# Fitting a helical minibinder to a Kelch repeat protein

Exposed hydrophobic side chains bordered by charges pose a double problem: a binder must cover the nonpolar surface closely without stranding polar groups away from water. This site on a Kelch repeat protein from Trichostrongylus colubriformis presented such a mixture, spread across strands, loops and a short helix. All structures and effects described here were predicted, and none was measured.

Target sequence: MRFDDSNTSFHMKMDSILPYDVEGQCCALHNGYIYIIGGYDGISVTDTIVRYSISDKSSEVLPTRLSTARENHVCEVIFDRYVVVMAGWDGRQALDSVEIFKIIEESPYLIPTGIELSLCQSRNRPASVSIDL

Starting binder, a miniprotein of 94 residues: GPSFEELEKIFYRFFKAAGVSDEYMEQLARALEQGESEEEKLLVLVVFARFLARSAASSSSSSSSSGGSFVFPAFARFSERDRDILLELLSRFQ

A model of the two together, with the target as the first chain:
Amino acid sequence: MRFDDSNTSFHMKMDSILPYDVEGQCCALHNGYIYIIGGYDGISVTDTIVRYSISDKSSEVLPTRLSTARENHVCEVIFDRYVVVMAGWDGRQALDSVEIFKIIEESPYLIPTGIELSLCQSRNRPASVSIDL
Amino acid sequence: GPSFEELEKIFYRFFKAAGVSDEYMEQLARALEQGESEEEKLLVLVVFARFLARSAASSSSSSSSSGGSFVFPAFARFSERDRDILLELLSRFQ
């Protein structure tokens, strides 16, 4: 968890706040909310998205779901308006797909954009660019 | 700043120079058409470029001394202006 400040009590509180136990999820922070996306719940890889309010210390399972259940994927907020979810594992195979959601201020909070994008795998000439992040 | 058309041309040159296959370029073109705004289309370009950069970095055998840097040999063929534009967009993924 990226909020882990080495405080064991804090780590336990995050785990107990989620509506289910999960690992391999990704988290995206936007405007005081954490979107906890996918993961493995001890039984299966999930397509569930949870919206956690930092100020209220409460969570809500969103009506919006991933189109493909995934764990060990990556997610980011881009342009302060989009949650981008990419790659990971669906329980059977590695994924090269991307799911893009627009963040809105009212339920369901994340709207799929419908954009279908596959991640490029350059086989013969990998690109190299120096970019300081 | 540059127009979206100009940005699109810069990204396309970058992808071709990086050796992205025609198949993936066609998939990218279809994804761009699905974007309903220039912002969504720019998002597609940035996501595609960032993942390509991450894939290149993971295949490198040498660890970067700057940590988190990606090295694109195709960048040497770009003007300073175009490199600065690409770096700005790729570094602002939040």

Each candidate was made by mutating the parent, meaning the best binder up to that point, and was compared with it.

## Helix 3 and the target's strands

The first candidate combined R50K and F93S, and the calculation favored it. On binder helix 3, K50 kept the arginine's salt bridge to target E76 and also packed against target E76 and I78. On helix 5, S93 still touched target I78 but gave up the phenylalanine's contact with L133. The binder shifted, bringing its V47 against target V98 and its F51 against target D96. Neither mutation could be credited alone, and both were carried forward.

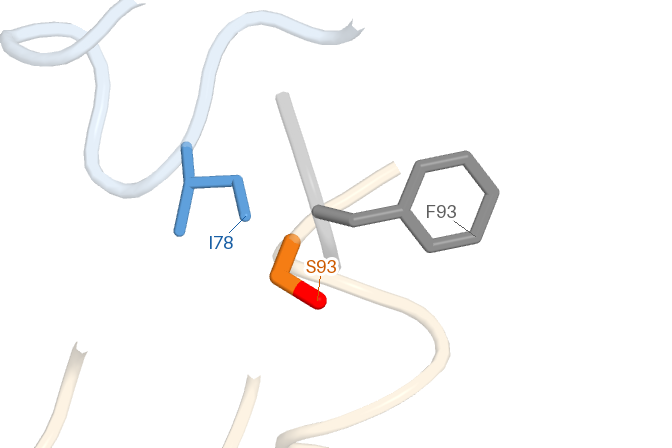
F93S beside target I78, with the old binder overlaid on the new pose, the old side chain gray, the new one orange and target residues blue. Throughout, dashed lines are the polar contacts of just the one model drawn; a bond that most other predictions lack is treated as absent in the text.

F48K with A74T left the calculation indifferent, so the parent stayed. Binder F48 had rested on target L117 and L119. The lysine kept L117 and hydrogen-bonded to the backbone of target S118, while T74 made no lasting contact. Lysine's long carbon chain and polar tip may have made up for the lost ring.

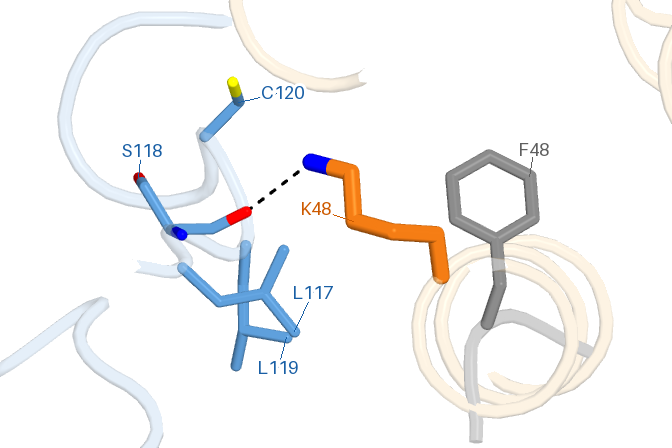
F48K near target L117, S118, L119 and C120.

The calculation disfavored L42M, L43M, V47I and F70T together. Binder M42 stayed on target F79, but M43 lost the leucine's contact with target I78, and T70 was clear of the target. I47 reached target I78, I100 and L117 at the expense of V98, and the pose moved. Extra bulk at 47 may have displaced helix 3, which would explain why touching more residues did not help.

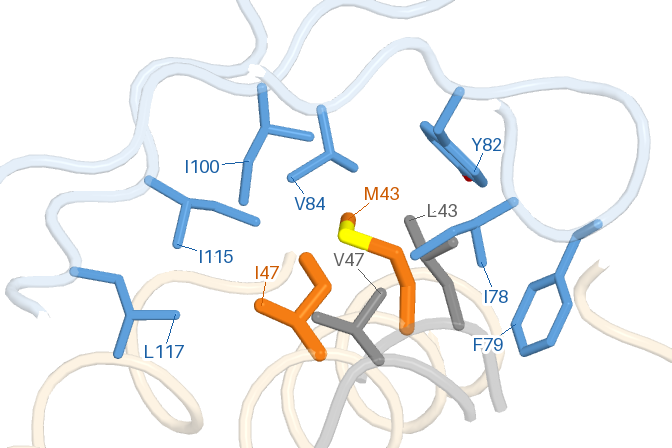
V47I and L43M among target I78, F79, Y82, V84 and I100.

L43E with S63T was strongly disfavored, and the binder could no longer be placed reliably. Binder L43 had sat among target I78, F79, Y82 and I100, whereas loop residue S63 had no stable contact. The likely cause was the cost of stripping water from a carboxylate in that hydrophobic pocket.

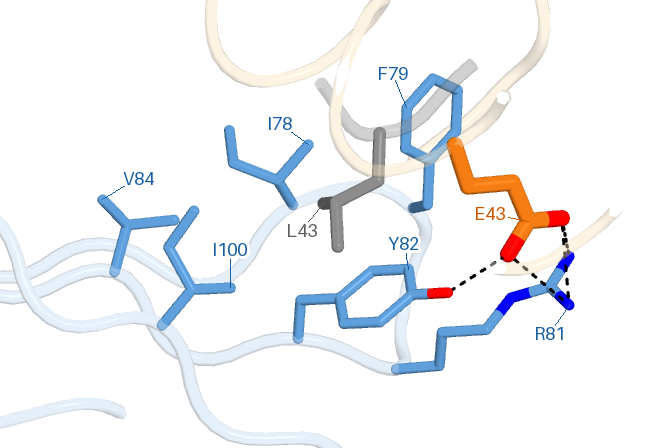
L43E with target I78, F79, R81, Y82, V84 and I100.

The pair E40T and L43Q was also heavily disfavored by the calculation, again leaving the binding position uncertain. Binder E40 had leaned on target Y82, so its replacement may have contributed. Still, glutamine is neutral, and the result suggested that the pocket around binder position 43 resisted polar groups even without a charge.

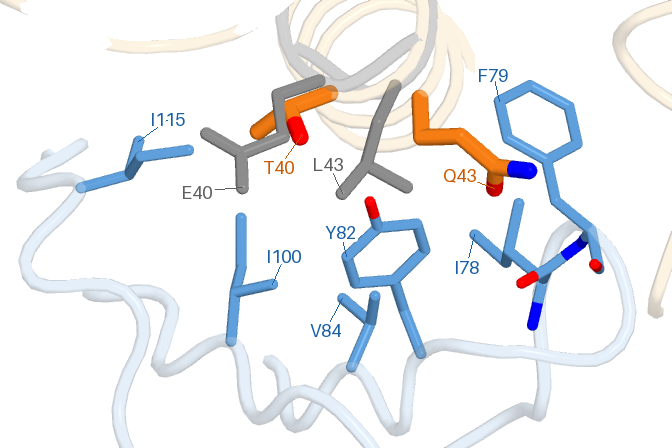
L43Q and E40T, overlaid on the earlier pose, near target I78, F79, Y82 and I100.

## The binder's flanks and the target's loops

A candidate carrying F14Y, A31H, F70N and V71K was disfavored. Binder positions 14 and 71 made no consistent contact before or after, and position 70 lost a faint one with target D132. H31, on helix 2, only grazed target I115. As the binder moved, its Q34 lost both packing on target I115 and a hydrogen bond to the E116 backbone. New contacts around target S122 and N124 apparently did not compensate.

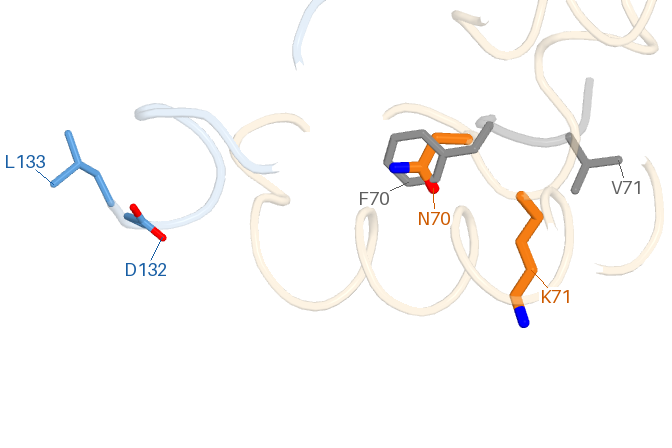
F70N and V71K near target D132 and L133.

Y24N, E40S, A56F and F70W were together neither favored nor disfavored, and were set aside. Binder Y24 had packed on target L119, C120 and V129 and hydrogen-bonded to the L119 backbone. N24 still touched L119 and C120, but bonded to the target's C120 backbone and N124. Binder F56 reached target P126, S40 let go of target Y82, and W70 found no partner. An aromatic ring at 24 therefore seemed dispensable.

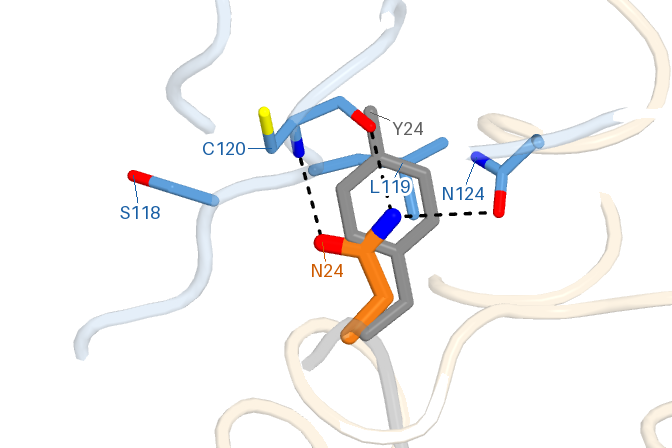
Y24N near target S118, L119, C120 and N124, with the old binder overlaid on the new pose.

The calculation showed no real preference for A18L with A56I. Binder L18, like the alanine, only brushed target V129, S130 and I131. I56 packed on target I131, but binder F48 lost target L117, so a gain in one place may have been offset in another.

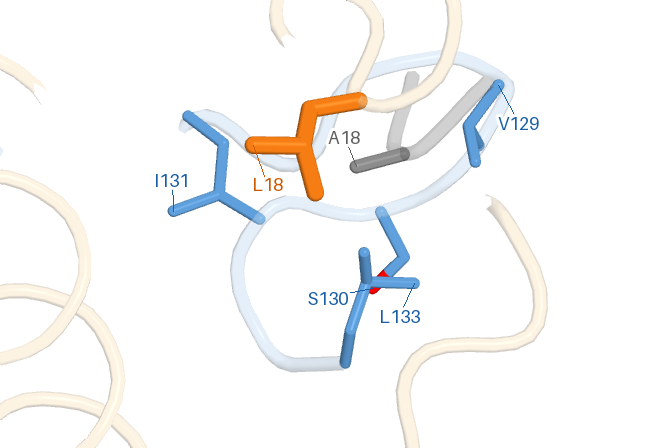
A18L beside target V129, S130, I131 and L133.

Q27N, L42F, F48L and K50R also came out level with the parent. The shorter N27 lost a hydrogen bond to the backbone of target S118, F42 stayed on target F79, and L48 exchanged target L117 and L119 for C120. R50 kept the salt bridge to target E76 without the lysine's packing. In this combination, either positive residue could serve at 50.

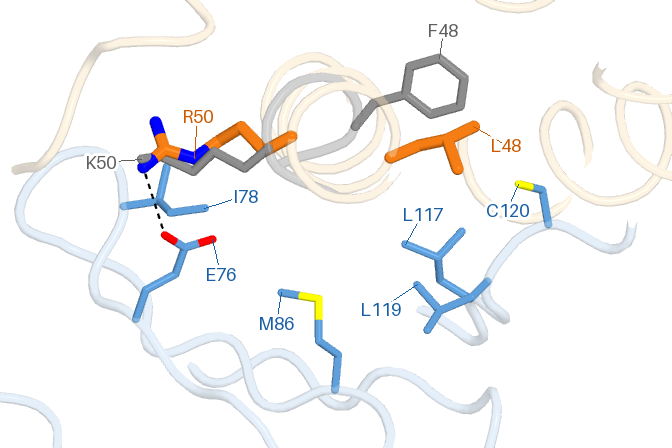
K50R and F48L with target E76, I78, L117, L119 and C120.

F14Y, A18Q, E40N and F70L made a candidate that the calculation disfavored. Binder Y14 remained out of contact, Q18 drifted toward target R123, and N40 traded target Y82 for I115. L70 gained a main-chain hydrogen bond with target I131, but in the shifted pose binder Y24 left target L119 and binder Q34 left target I115. Those losses may have outweighed the bond.

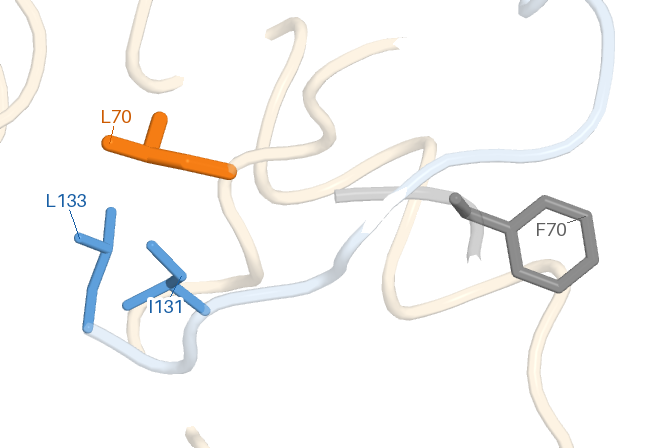
F70L near target I131 and L133, with the old binder overlaid on the new pose.

The set Y24D, Q27R, S59R and L89V was favored by the calculation. Binder D24 kept contact with target L119, formed a salt bridge with target R123 and hydrogen-bonded to target N124. In the new pose, binder E23 also paired with R123. This acidic patch plausibly drove the gain, though no candidate isolated it.

The other mutations were harder to interpret. Binder R27 lost the bond to the target's S118 backbone and lay near the like charge of R123, R59 packed against target R125, and V89 made no contact. All four passed into the new parent.

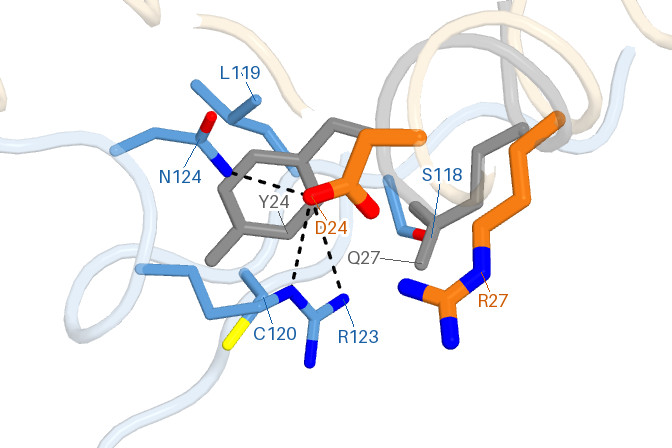
Y24D and Q27R near target S118, L119, C120, R123 and N124, with the old binder overlaid on the new pose.

## The hydrophobic center and its borders

The calculation favored L43V, V47A, F72E and L90F, and this candidate became the parent. Binder V43 touched the same target residues as the leucine had: I78, F79, Y82 and I100. A47 kept target V84 while releasing V98 and L117. Smaller nonpolar side chains may have let helix 3 settle more comfortably. Alternatively, the benefit may have come from the flank, where binder F90 gained target L133 as E72 gave up target I131.

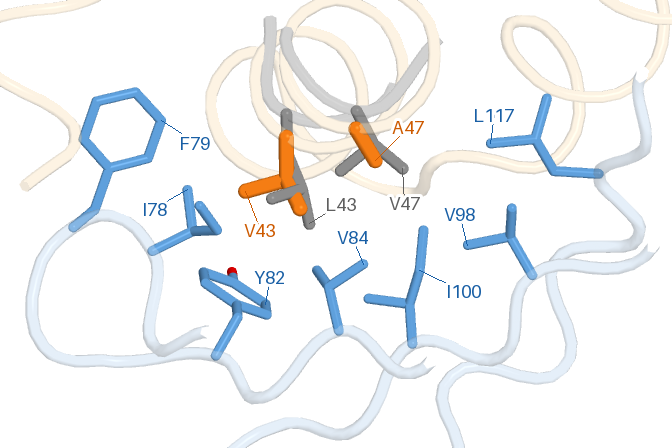
L43V and V47A against target I78, F79, Y82, V84, V98 and I100.

A31G with E40Q made little difference to the calculation and was not kept. Glycine removed the binder's packing on target L117 from position 31, while Q40 lay on target Y82 as the glutamate had. The negative charge at 40 thus appeared unnecessary.

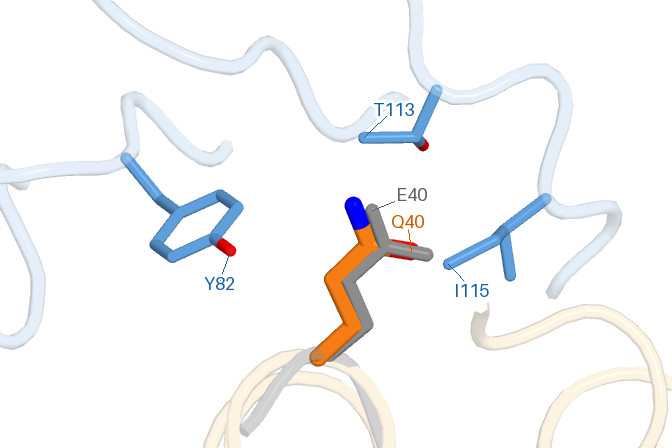
E40Q beside target Y82, T113 and I115.

R27W, A47L, F48A and R59E were collectively disfavored. Binder W27 packed on target L117 and Q121 and bonded to the S118 backbone, and L47 added target I78 and I100. However, A48 lost target L117 and L119, E59 lost its hold on target Q121 and R125, and the binder shifted. As with isoleucine earlier, a larger residue at 47 accompanied a poorer result, although the losses at 48 and 59 could also explain it.

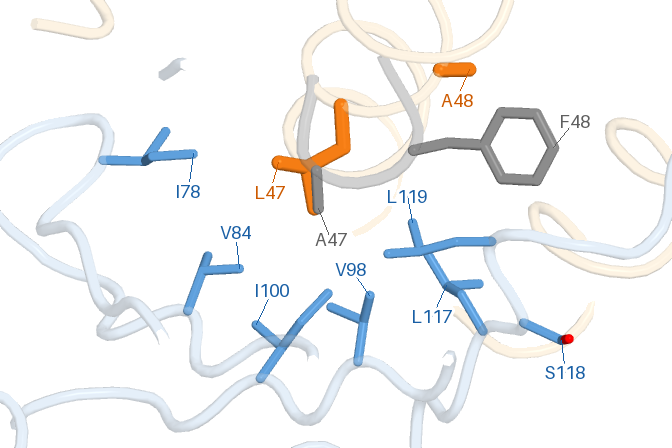
A47L and F48A with target I78, V84, I100, L117 and L119.

The calculation sharply disfavored D24I, A31W, Q34V and S69H. Isoleucine could not reproduce the polar bonds from binder D24 to target C120, R123 and N124, and binder E23 lost its salt bridge as the pose changed. V34 lost target I115 and the E116 backbone, W31 moved from target L117 to I115, and H69 made no contact. Helix 2 had lost polar anchors at both ends, a likely reason for so large a drop.

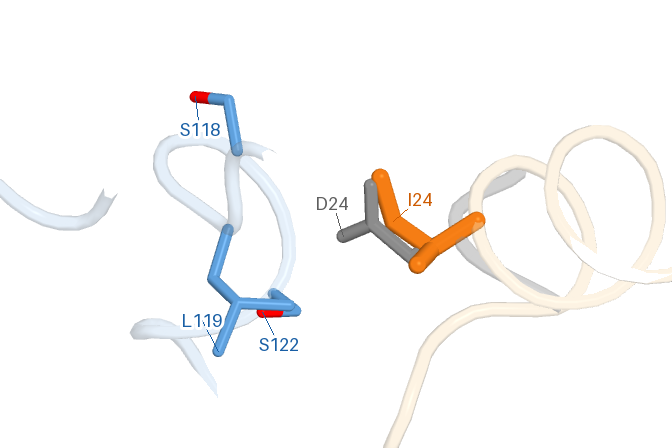
D24I near target S118, L119 and S122, with the old binder overlaid on the new pose.

V46M, A49F, V71Q and S93V were disfavored as a group. Binder M46 added target F79 to its contact with I78, while F49 and Q71 did not engage the target. V93 touched target I78 but lacked the serine's main-chain hydrogen bond to F79. Across the interface, binder S21, E23 and D24 lost polar links to target R123 or N124. Those losses may have mattered, but the local contacts did not explain why they occurred.

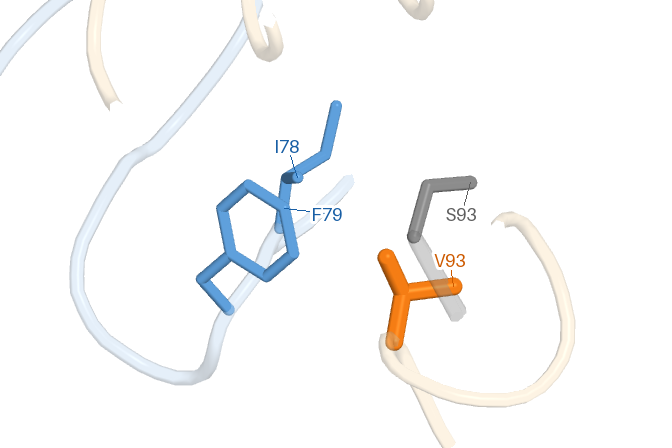
S93V beside target I78 and F79.

With A53I and S60A, the calculation was essentially unmoved. Binder I53 extended the alanine's packing on target I131 to L133, and loop position 60 stayed out of contact. Covering more of this hydrophobic edge brought no evident benefit, and the parent was retained.

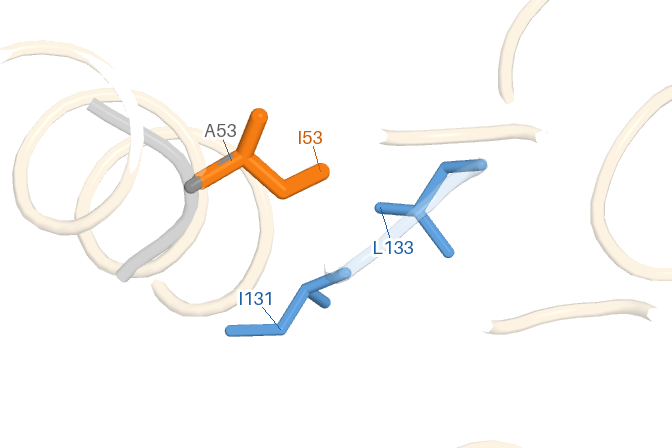
A53I against target I131 and L133.

G35A with S64R was likewise neutral in the calculation and was not adopted. Both lay in binder loops, where A35 skimmed target I115 as glycine had and R64 found no partner. Added packing by binder Q34 on target E116 and binder E40 on target I115 made no clear difference.

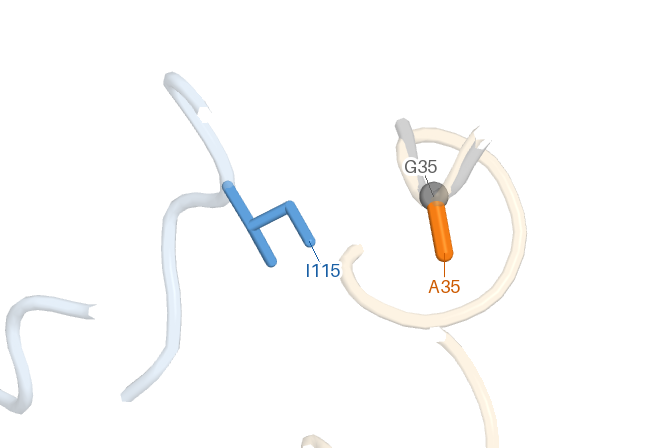
G35A near target I115.

## The interface as a whole

The best design carried Y24D, Q27R, L43V, V47A, R50K, S59R, F72E, L89V, L90F and F93S. The calculation strongly favored it over the starting binder and placed its interface with confidence.

Final binder sequence: GPSFEELEKIFYRFFKAAGVSDEDMERLARALEQGESEEEKLVVLVAFAKFLARSAASRSSSSSSSGGSFVEPAFARFSERDRDILLEVFSRSQ

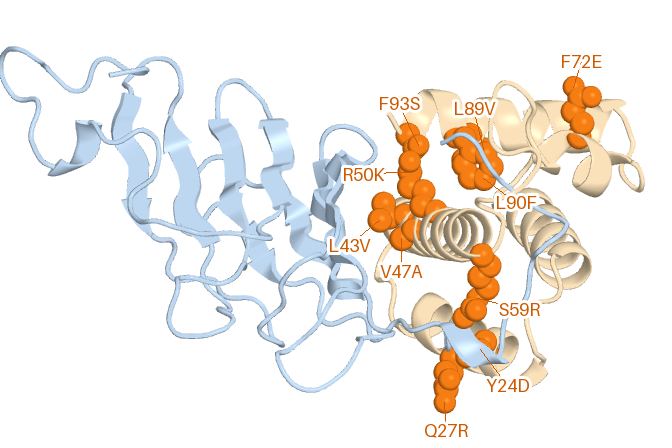
The final complex, with the target pale blue, the binder pale orange and side chains that differ from the start shown as orange spheres.

At the center, the predictions favored a nonpolar face on binder helix 3, with valine at 43 among target I78, F79, Y82 and I100, and a small residue at 47 over target V84. Binder F48 and F51 covered target L119 and its neighbors, although 48 also tolerated other long side chains. A positive residue at binder position 50 suited target E76, and binder E39 paired with target R81.

Around that center, the favored designs used acidic side chains at binder positions 23 and 24 for target R123, with D24 also bonding to target N124. They kept binder Q34 against the target's E116 backbone, and the best held binder S93 by target F79 and binder F90 on target L133. Since mutations came in groups, these individual preferences remained inferences.

The predictions argued most clearly against polar or charged residues at binder position 43 and against removing the polar anchors of helix 2. More tentatively, they discouraged extra bulk at 47, and they gave no reward for merely enlarging side chains along the edge formed by target V129 to L133.